Target, DUF551 domain-containing protein: MTTDWKSVNDEMPEVGQRVEFFFAPKPDFIIEDTGIFQGYYVDEDGKEWKDMHIFTGDSGGWLTGDVTHWKPLQQKGK

Starting nanobody, numbered sequentially along the chain: QVQLVESGGGSVQAGGSLRLSCAASGNTSIIKTMGWFRQGPGKEREGVASINRRIGFTYYTDSVKGRFTISQDNAKNTIYLQMNSLKPEDTAMYFCAGAQFRSPDYIDPEIWDYWGRGTQVTVSS

Structure prediction before any mutation:
Amino acid sequence: MTTDWKSVNDEMPEVGQRVEFFFAPKPDFIIEDTGIFQGYYVDEDGKEWKDMHIFTGDSGGWLTGDVTHWKPLQQKGK
Amino acid sequence: QVQLVESGGGSVQAGGSLRLSCAASGNTSIIKTMGWFRQGPGKEREGVASINRRIGFTYYTDSVKGRFTISQDNAKNTIYLQMNSLKPEDTAMYFCAGAQFRSPDYIDPEIWDYWGRGTQVTVSS
Repeated sequence: MTTDWKSVNDEMPEVGQRVEFFFAPKPDFIIEDTGIFQGYYVDEDGKEWKDMHIFTGDSGGWLTGDVTHWKPLQQKGK
Repeated sequence: QVQLVESGGGSVQAGGSLRLSCAASGNTSIIKTMGWFRQGPGKEREGVASINRRIGFTYYTDSVKGRFTISQDNAKNTIYLQMNSLKPEDTAMYFCAGAQFRSPDYIDPEIWDYWGRGTQVTVSS
């Protein structure tokens, strides 16, 4: 049973928050990882691009503007 | 409805340079990321370099960092690959590719949607 996923269109994590996230570029291909929300891309003029949200994954990679859903990393209760 | 056409391949001695071009035509607005892949004899296709078309964010595979430069001219719907200090191991068929995702460091060929026919690069020792 999955916990509630949050859409990046509805809610974003706080910068530095550890999260589980995914992006499904094709119906049969899901990119899912745990990692950190790093904030947004800021260009050379200092403009923040809110649709270029940056997640860094524990498996590597910088997902810029591709993550669609996230949730807080669950606290293990044992 | 998207066409990608590579040019600029050829033969060169080790240490030499080549510049590849890839022109996109058709419904190009759906392509958010473009890049270069290569496939050597008997090997799987691998990512080389990629660029986000909107913000210019780039990715390079480790073996080409400092030697290859990806760039773009969005007015012409074209990307380029400047290849310097070429080595025999760079010999491959080079493919232009396009994708609807935005992150250039996704270099798994399976999730790239549009492909050119390739241009051969041969580097002799």

All structures and binding effects described here were computed rather than measured.

## Candidate 1

Within the binder, the Phe101→Tyr mutation was predicted to decrease affinity for the target sharply. Phe101, in CDR3, had rested against target Phe23, whereas the tyrosine variant could not be placed reliably on the target. Tyrosine adds only a hydroxyl, so this hydrophobic spot may have lacked either the room or a hydrogen-bond partner for it. The starting design remained the running best.

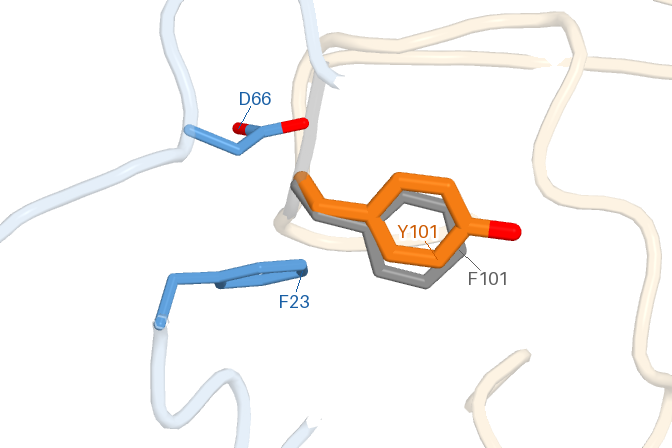
Phe101→Tyr, with the old side chain in gray, the new one in orange, and target Phe23 and Asp66 in blue. Only one of the repeated predictions is pictured each time, with dashes for its possible hydrogen bonds; a bond that most other predictions lack is treated as absent in the text.

## Candidate 2

Owing to Ile55→Glu + Arg102→Lys, the modelled complex weakened, and the pair was dropped. In CDR2, Glu55 lay against target Tyr41 and Met52, as isoleucine had. In CDR3, Lys102 lost arginine's contact with target Met52 but gained a salt bridge and a hydrogen bond to Asp51. The cost of placing a carboxylate on a largely nonpolar patch may have outweighed those gains, although neither mutation was tested alone.

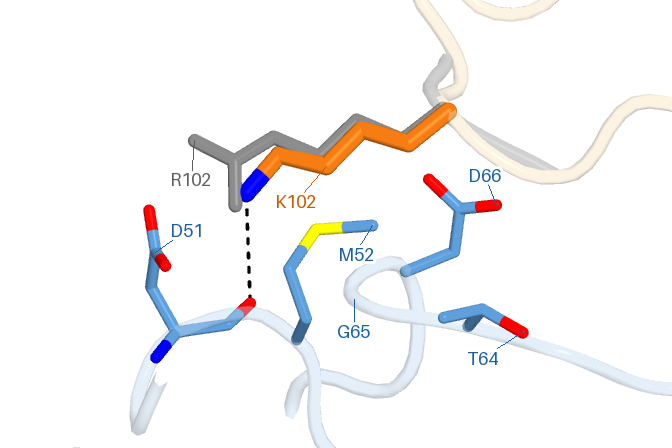
Arg102→Lys beside target Asp51, Met52, Gly65 and Asp66.

## Candidate 3

The complex with the binder bearing Ile55→Phe + Ile111→Gln was predicted to be about as tight as with the running best, which stayed in place. Phe55 added target Trp49 to the existing Tyr41 and Met52 contacts, and Gln111 in CDR3 kept isoleucine's contacts with target Pro25 and Phe29. Elsewhere, binder Phe101 shifted from target Phe23 to Pro25, and binder Asp113 met target Lys26. Both mutations may have been neutral, or their effects may have cancelled.

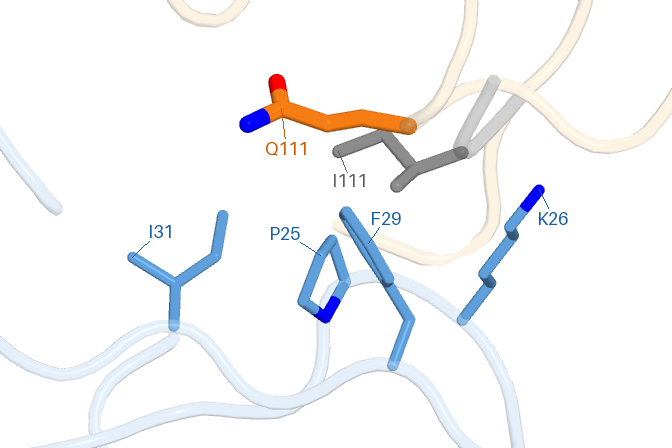
Ile111→Gln beside target Pro25, Lys26, Phe29 and Ile31.

## Candidate 4

The Tyr106→Gly + Asp108→Phe variant was expected to bind far more weakly than the running best and was discarded. In CDR3, Tyr106 had covered target Ile31 and Leu63, while Asp108 had only grazed Phe29. No trustworthy arrangement emerged for the variant. Glycine probably removed useful packing and loosened the loop, but the bulky Phe108 could also have contributed.

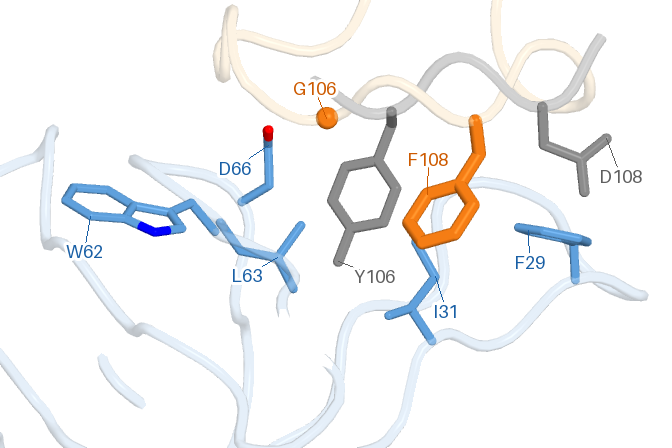
Tyr106→Gly + Asp108→Phe near target Phe29, Ile31 and Leu63.

## Candidate 5

Next came Arg102→Lys + Tyr106→Ser. The pair hurt predicted binding and was not kept. Lys102 added a salt bridge to target Asp51, but Ser106 lost tyrosine's contact with target Ile31 and scarcely reached Leu63. Binder Asp105 also lost its hydrogen bond to the backbone of target Trp62. New contacts from binder Ile55 to target Trp49 and binder Asp108 to target Phe29 did not make up the difference. A small polar residue at 106 plausibly suited its hydrophobic neighbours poorly.

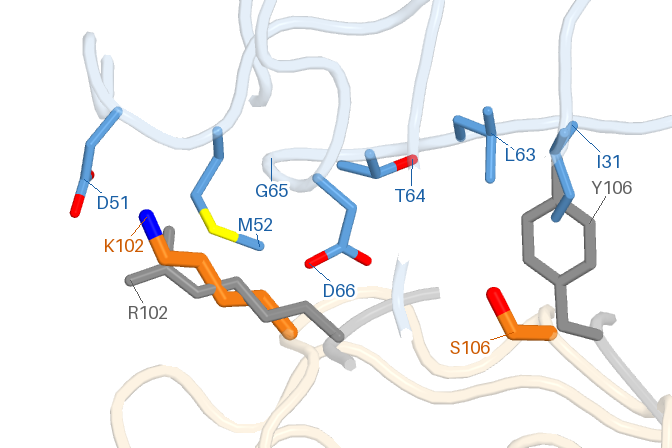
Arg102→Lys + Tyr106→Ser near target Ile31, Asp51, Met52 and Leu63.

## Candidate 6

Within the binder, Ile55→Tyr + Trp112→Gln decreased the computed affinity, so the running best stood. Ile55 had sat against target Tyr41 and Met52, and Trp112 had only brushed target Lys26. The variant's position on the target was too uncertain for its contacts to explain the loss. Tyrosine may have fitted badly, or the tryptophan may have been supporting the shape of CDR3.

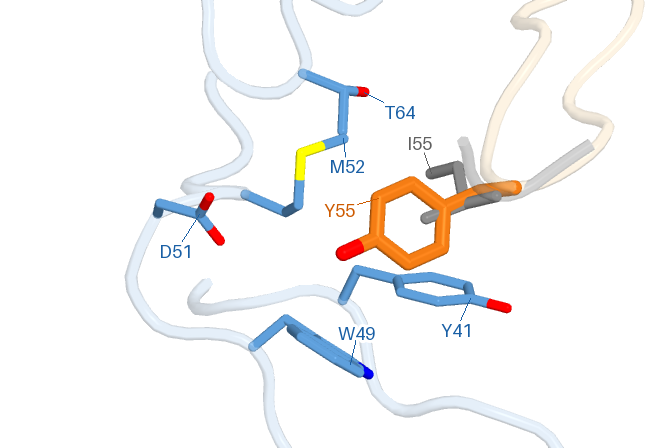
Ile55→Tyr beside target Tyr41, Trp49 and Met52.

## Candidate 7

Owing to Ser103→Tyr + Asp108→Gly, the complex was predicted to weaken greatly, and both mutations were dropped. Ser103, in CDR3, had hydrogen-bonded to the backbone of target Thr64 and had bonded to Asp66 through both its side chain and its backbone. Binder Asp108 had made only glancing contact with target Phe29. The variant gave no dependable binding geometry. A tyrosine ring probably could not fit where serine had, though glycine's share of the loss was not isolated.

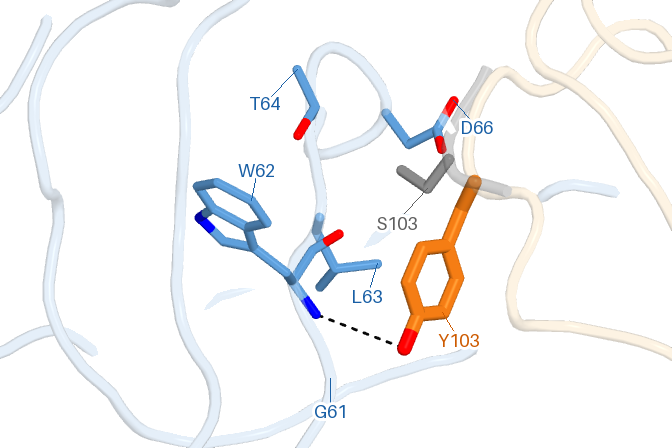
Ser103→Tyr beside target Trp62, Leu63, Thr64 and Asp66.

## Candidate 8

The Tyr106→Val variant was predicted to bind more strongly than the running best and replaced it. Val106 kept the contact with target Ile31 but gave up Leu63, which binder Ser103 now touched instead. Binder Arg102 lost its contact with target Met52. A compact, branched hydrophobic residue may have preserved the useful packing while letting the loop settle closer. That reading also fitted the earlier glycine and serine variants, which offered little nonpolar surface here.

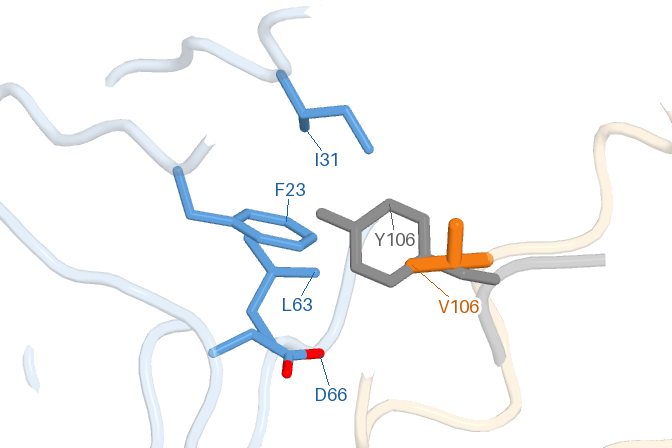
Tyr106→Val beside target Phe23, Ile31 and Leu63.

## Candidate 9

With the binder bearing Ile55→Val + Asp108→Gly, the modelled complex was looser than with the running best, and the pair was discarded. Val55 kept target Tyr41 and Met52 and added Trp49, while Gly108 lost aspartate's faint contact with target Phe29. These contacts did not readily explain the result. Glycine may have made CDR3 too flexible, or the shorter valine may have packed less snugly.

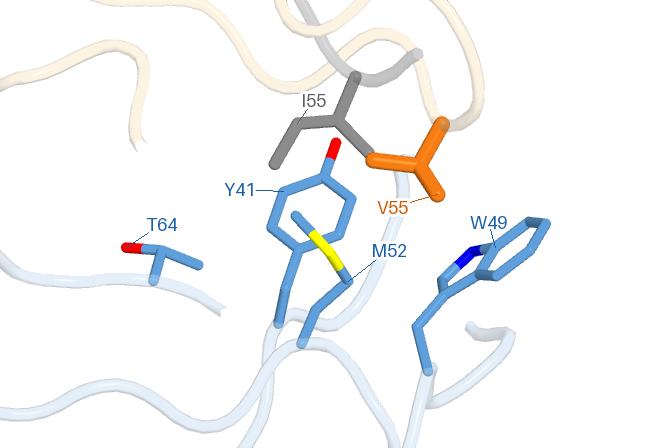
Ile55→Val beside target Tyr41, Trp49 and Met52.

## Candidate 10

The next mutation was Asn52→Leu, in CDR2. It badly hurt predicted binding and was not kept. Binder Asn52 had hardly reached target Met52, whereas leucine pressed against target Thr64. Binder Arg102 also gained a salt bridge to target Asp51, and binder Asp105 met target Gly61. Such gains did not account for the loss. Leucine may have crowded the interface or removed a polar group that helped to organize the binder's loops.

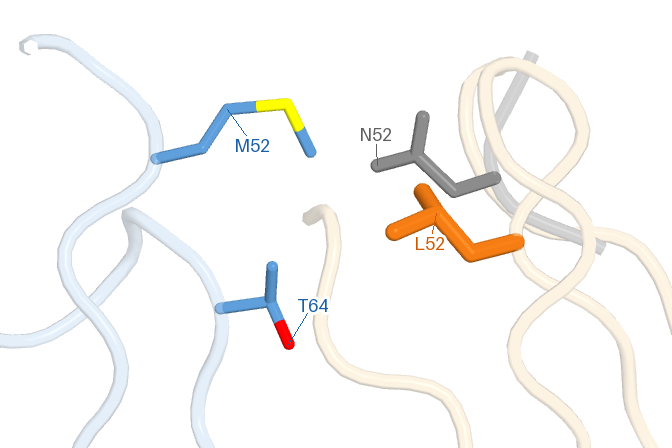
Binder Asn52→Leu beside target Met52 and Thr64.

## Candidate 11

Within the binder, Arg102→Ala left the predicted affinity essentially unaltered and was not adopted. Arginine had hydrogen-bonded to the backbones of target Asp51 and Gly65 and had lain against Gly65. Alanine retained only the bond from its own backbone to target Asp66. This suggested that the long side chain contributed little overall, perhaps because ordering and desolvating it cost about as much as its contacts returned.

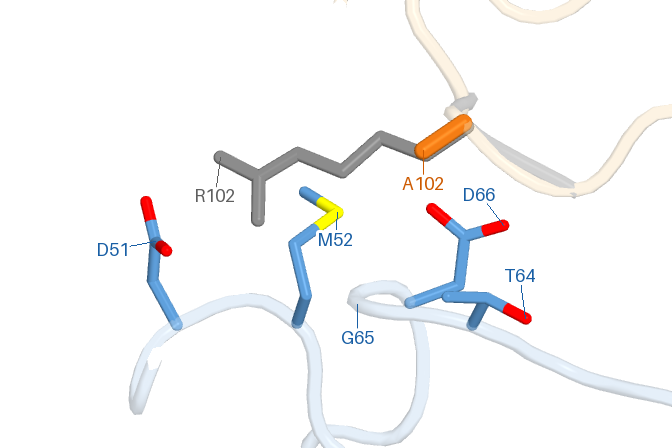
Arg102→Ala beside target Asp51, Gly65 and Asp66.

## Candidate 12

With Phe57→Trp + Phe101→Leu, the modelled complex stayed about as strong as before, and the running best was retained. In CDR2, Trp57 kept phenylalanine's contacts with target Tyr41 and Thr64 and extended to target Ile54 and Trp62. Leu101 settled against target Phe23, which Phe101 had only skimmed in the running best. Binder Arg102 lost its hydrogen bond to the backbone of target Asp51. Position 101 apparently did not require an aromatic ring, at least alongside Trp57, and the broader contact brought no net gain.

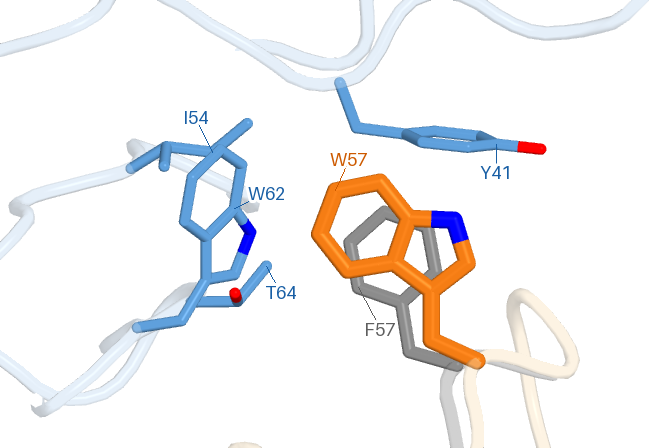
Phe57→Trp beside target Tyr41, Ile54, Trp62 and Thr64.

## Candidate 13

The complex with the binder bearing Arg54→Leu was computed to be about as tight as with the running best, so arginine stayed. Arg54, in CDR2, had leaned on target Trp49 and formed a salt bridge with Asp51. Leucine kept the Trp49 contact and gained target Met52, which binder Arg102 also touched again. Either the salt bridge was worth little, as is common near solvent, or the added packing made up for it.

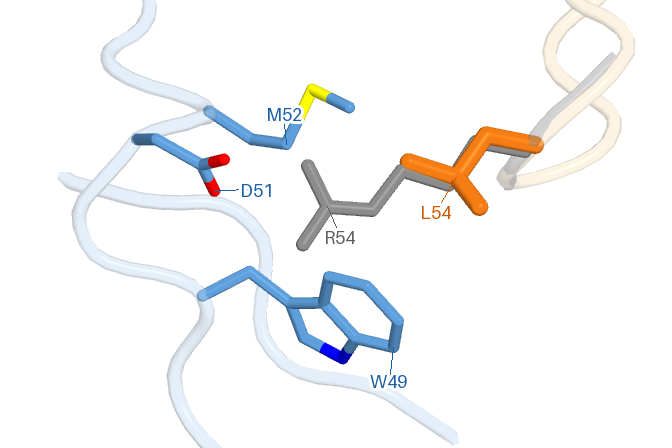
Binder Arg54→Leu beside target Trp49, Asp51 and Met52.

## Candidate 14

The Ser103→Thr variant was expected to show much weaker binding than the running best and was dropped. Threonine preserved serine's packing against target Leu63 and its hydrogen bonds to Thr64 and Asp66. The only contact lost was between binder Asp105 and target Trp62, which hardly explained so large an effect. The extra methyl group may have strained a closely fitted stretch of CDR3.

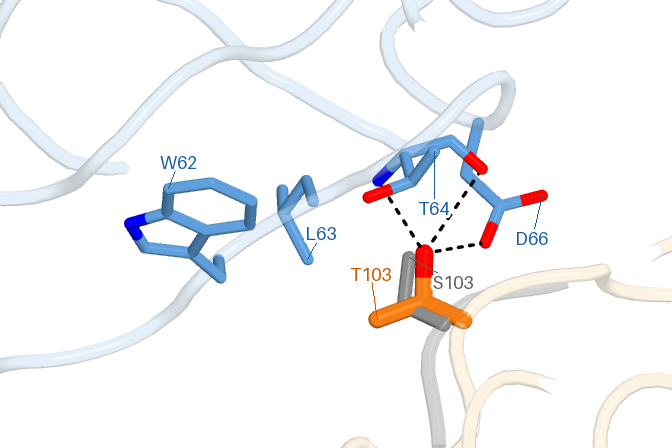
Ser103→Thr beside target Trp62, Leu63, Thr64 and Asp66.

## Candidate 15

Then came Ser103→Asn + Glu110→Asp, both in CDR3. They severely hurt predicted binding, and neither was kept. Ser103 had engaged target Leu63, Thr64 and Asp66, and the backbone of Glu110 had hydrogen-bonded to target Lys26. The variant could not be positioned with confidence. Aspartate could in principle make the same backbone bond, and the threonine variant had shown how sensitive 103 was, so Asn103 was the likelier cause.

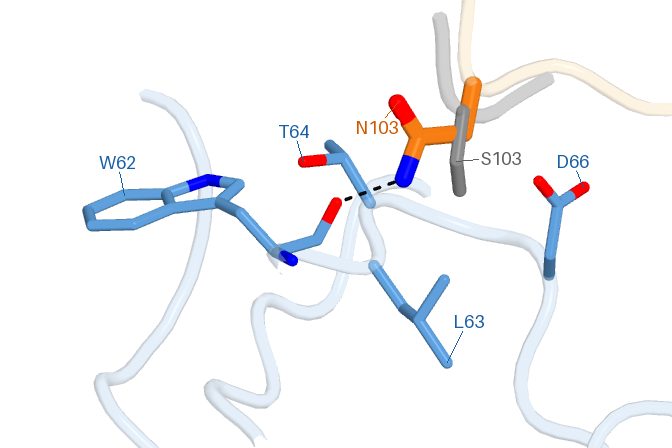
Ser103→Asn beside target Trp62, Leu63, Thr64 and Asp66.

## Candidate 16

Within the binder, Ile55→Phe + Arg102→Lys increased the predicted affinity, and both mutations joined Val106 in the running best. Phe55 reached target Trp49 as well as isoleucine's partners, Tyr41 and Met52. Lys102 kept the interactions with target Gly65 and Asp66, lost the hydrogen bond to the Asp51 backbone and gained contact with Met52.

A phenyl ring plausibly suited this patch of aromatic and methionine side chains, and Lys102 had fared worse when paired with Glu55 in the starting design. However, Phe55 had brought no net gain alongside Gln111, and neither mutation was tried alone, so the credit belonged to the pair.

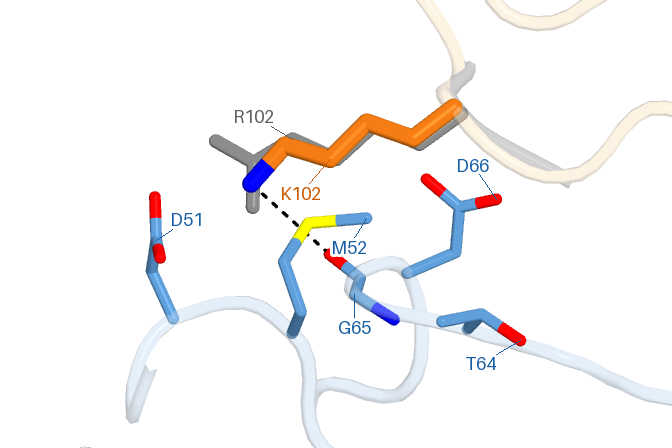
Arg102→Lys beside target Asp51, Met52, Gly65 and Asp66.

## Candidate 17

With Asp105→Tyr, the complex was predicted to hold about as well as before, and the mutation was not carried forward. Asp105, in CDR3, had rested on target Trp62, while tyrosine lay over target Gly60 and Gly61 instead. One modest contact seemed to have replaced another, suggesting that the negative charge was not essential here.

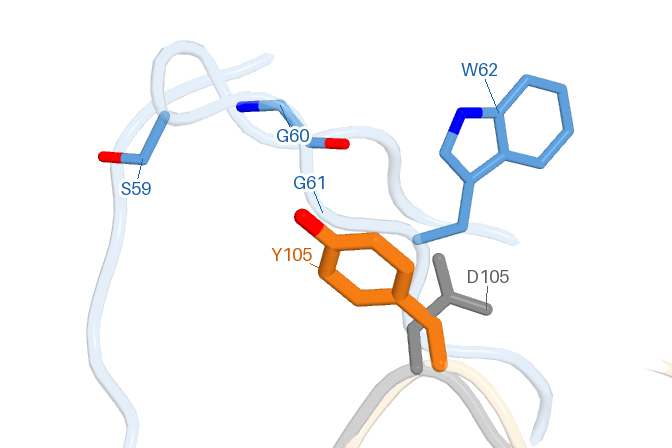
Asp105→Tyr beside target Ser59, Gly60, Gly61 and Trp62.

## Final design and target preferences

The overall best was candidate 16, carrying Ile55→Phe + Arg102→Lys + Tyr106→Val: QVQLVESGGGSVQAGGSLRLSCAASGNTSIIKTMGWFRQGPGKEREGVASINRRFGFTYYTDSVKGRFTISQDNAKNTIYLQMNSLKPEDTAMYFCAGAQFKSPDVIDPEIWDYWGRGTQVTVSS

It was predicted to bind far better than the starting design, with moderate confidence in its modelled interface.

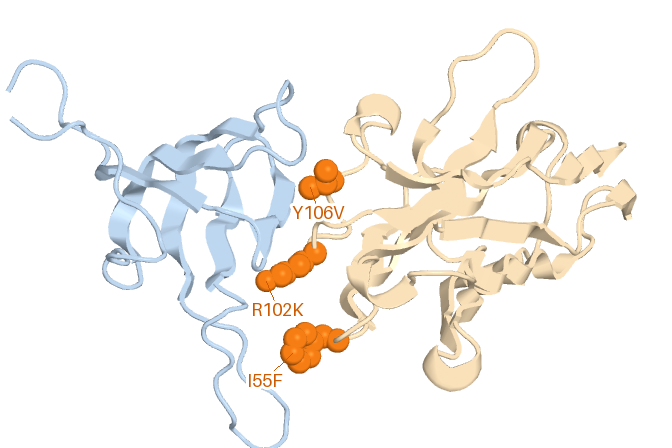
The final complex, with the target in pale blue, the binder in pale orange and the side chains that differ from the start as orange spheres.

The predictions favored a binder whose CDR3 hydrogen-bonded to target Thr64, Gly65 and Asp66, with hydrophobic packing around those bonds. Serine at binder position 103 appeared central, since every variant with a larger residue there fared far worse, even with threonine. Position 102 accepted arginine, lysine or alanine, each keeping the backbone bond to target Asp66.

For packing, the predictions favored a compact hydrophobic valine at binder position 106, which met target Phe23 and Ile31 in the final design. Position 101 suited a nonpolar phenylalanine or leucine against target Phe23. In CDR2, the favored design placed Phe55, introduced together with Lys102, against target Tyr41, Trp49 and Met52, with binder Phe57 on target Tyr41 and Thr64. Binder Glu110 and Ile111 covered the target loop containing Pro25, Lys26 and Phe29.

The clearest mutations to avoid were enlargement of binder Ser103, tyrosine at 101 and leucine at 52. On weaker evidence from paired mutations, the predictions also disfavored glycine or serine at 106, glycine at 108, and glutamate, tyrosine or valine at 55. The binder's charges at 54, 102 and 105 each appeared dispensable, and extra contacts or salt bridges alone were a poor guide to predicted affinity.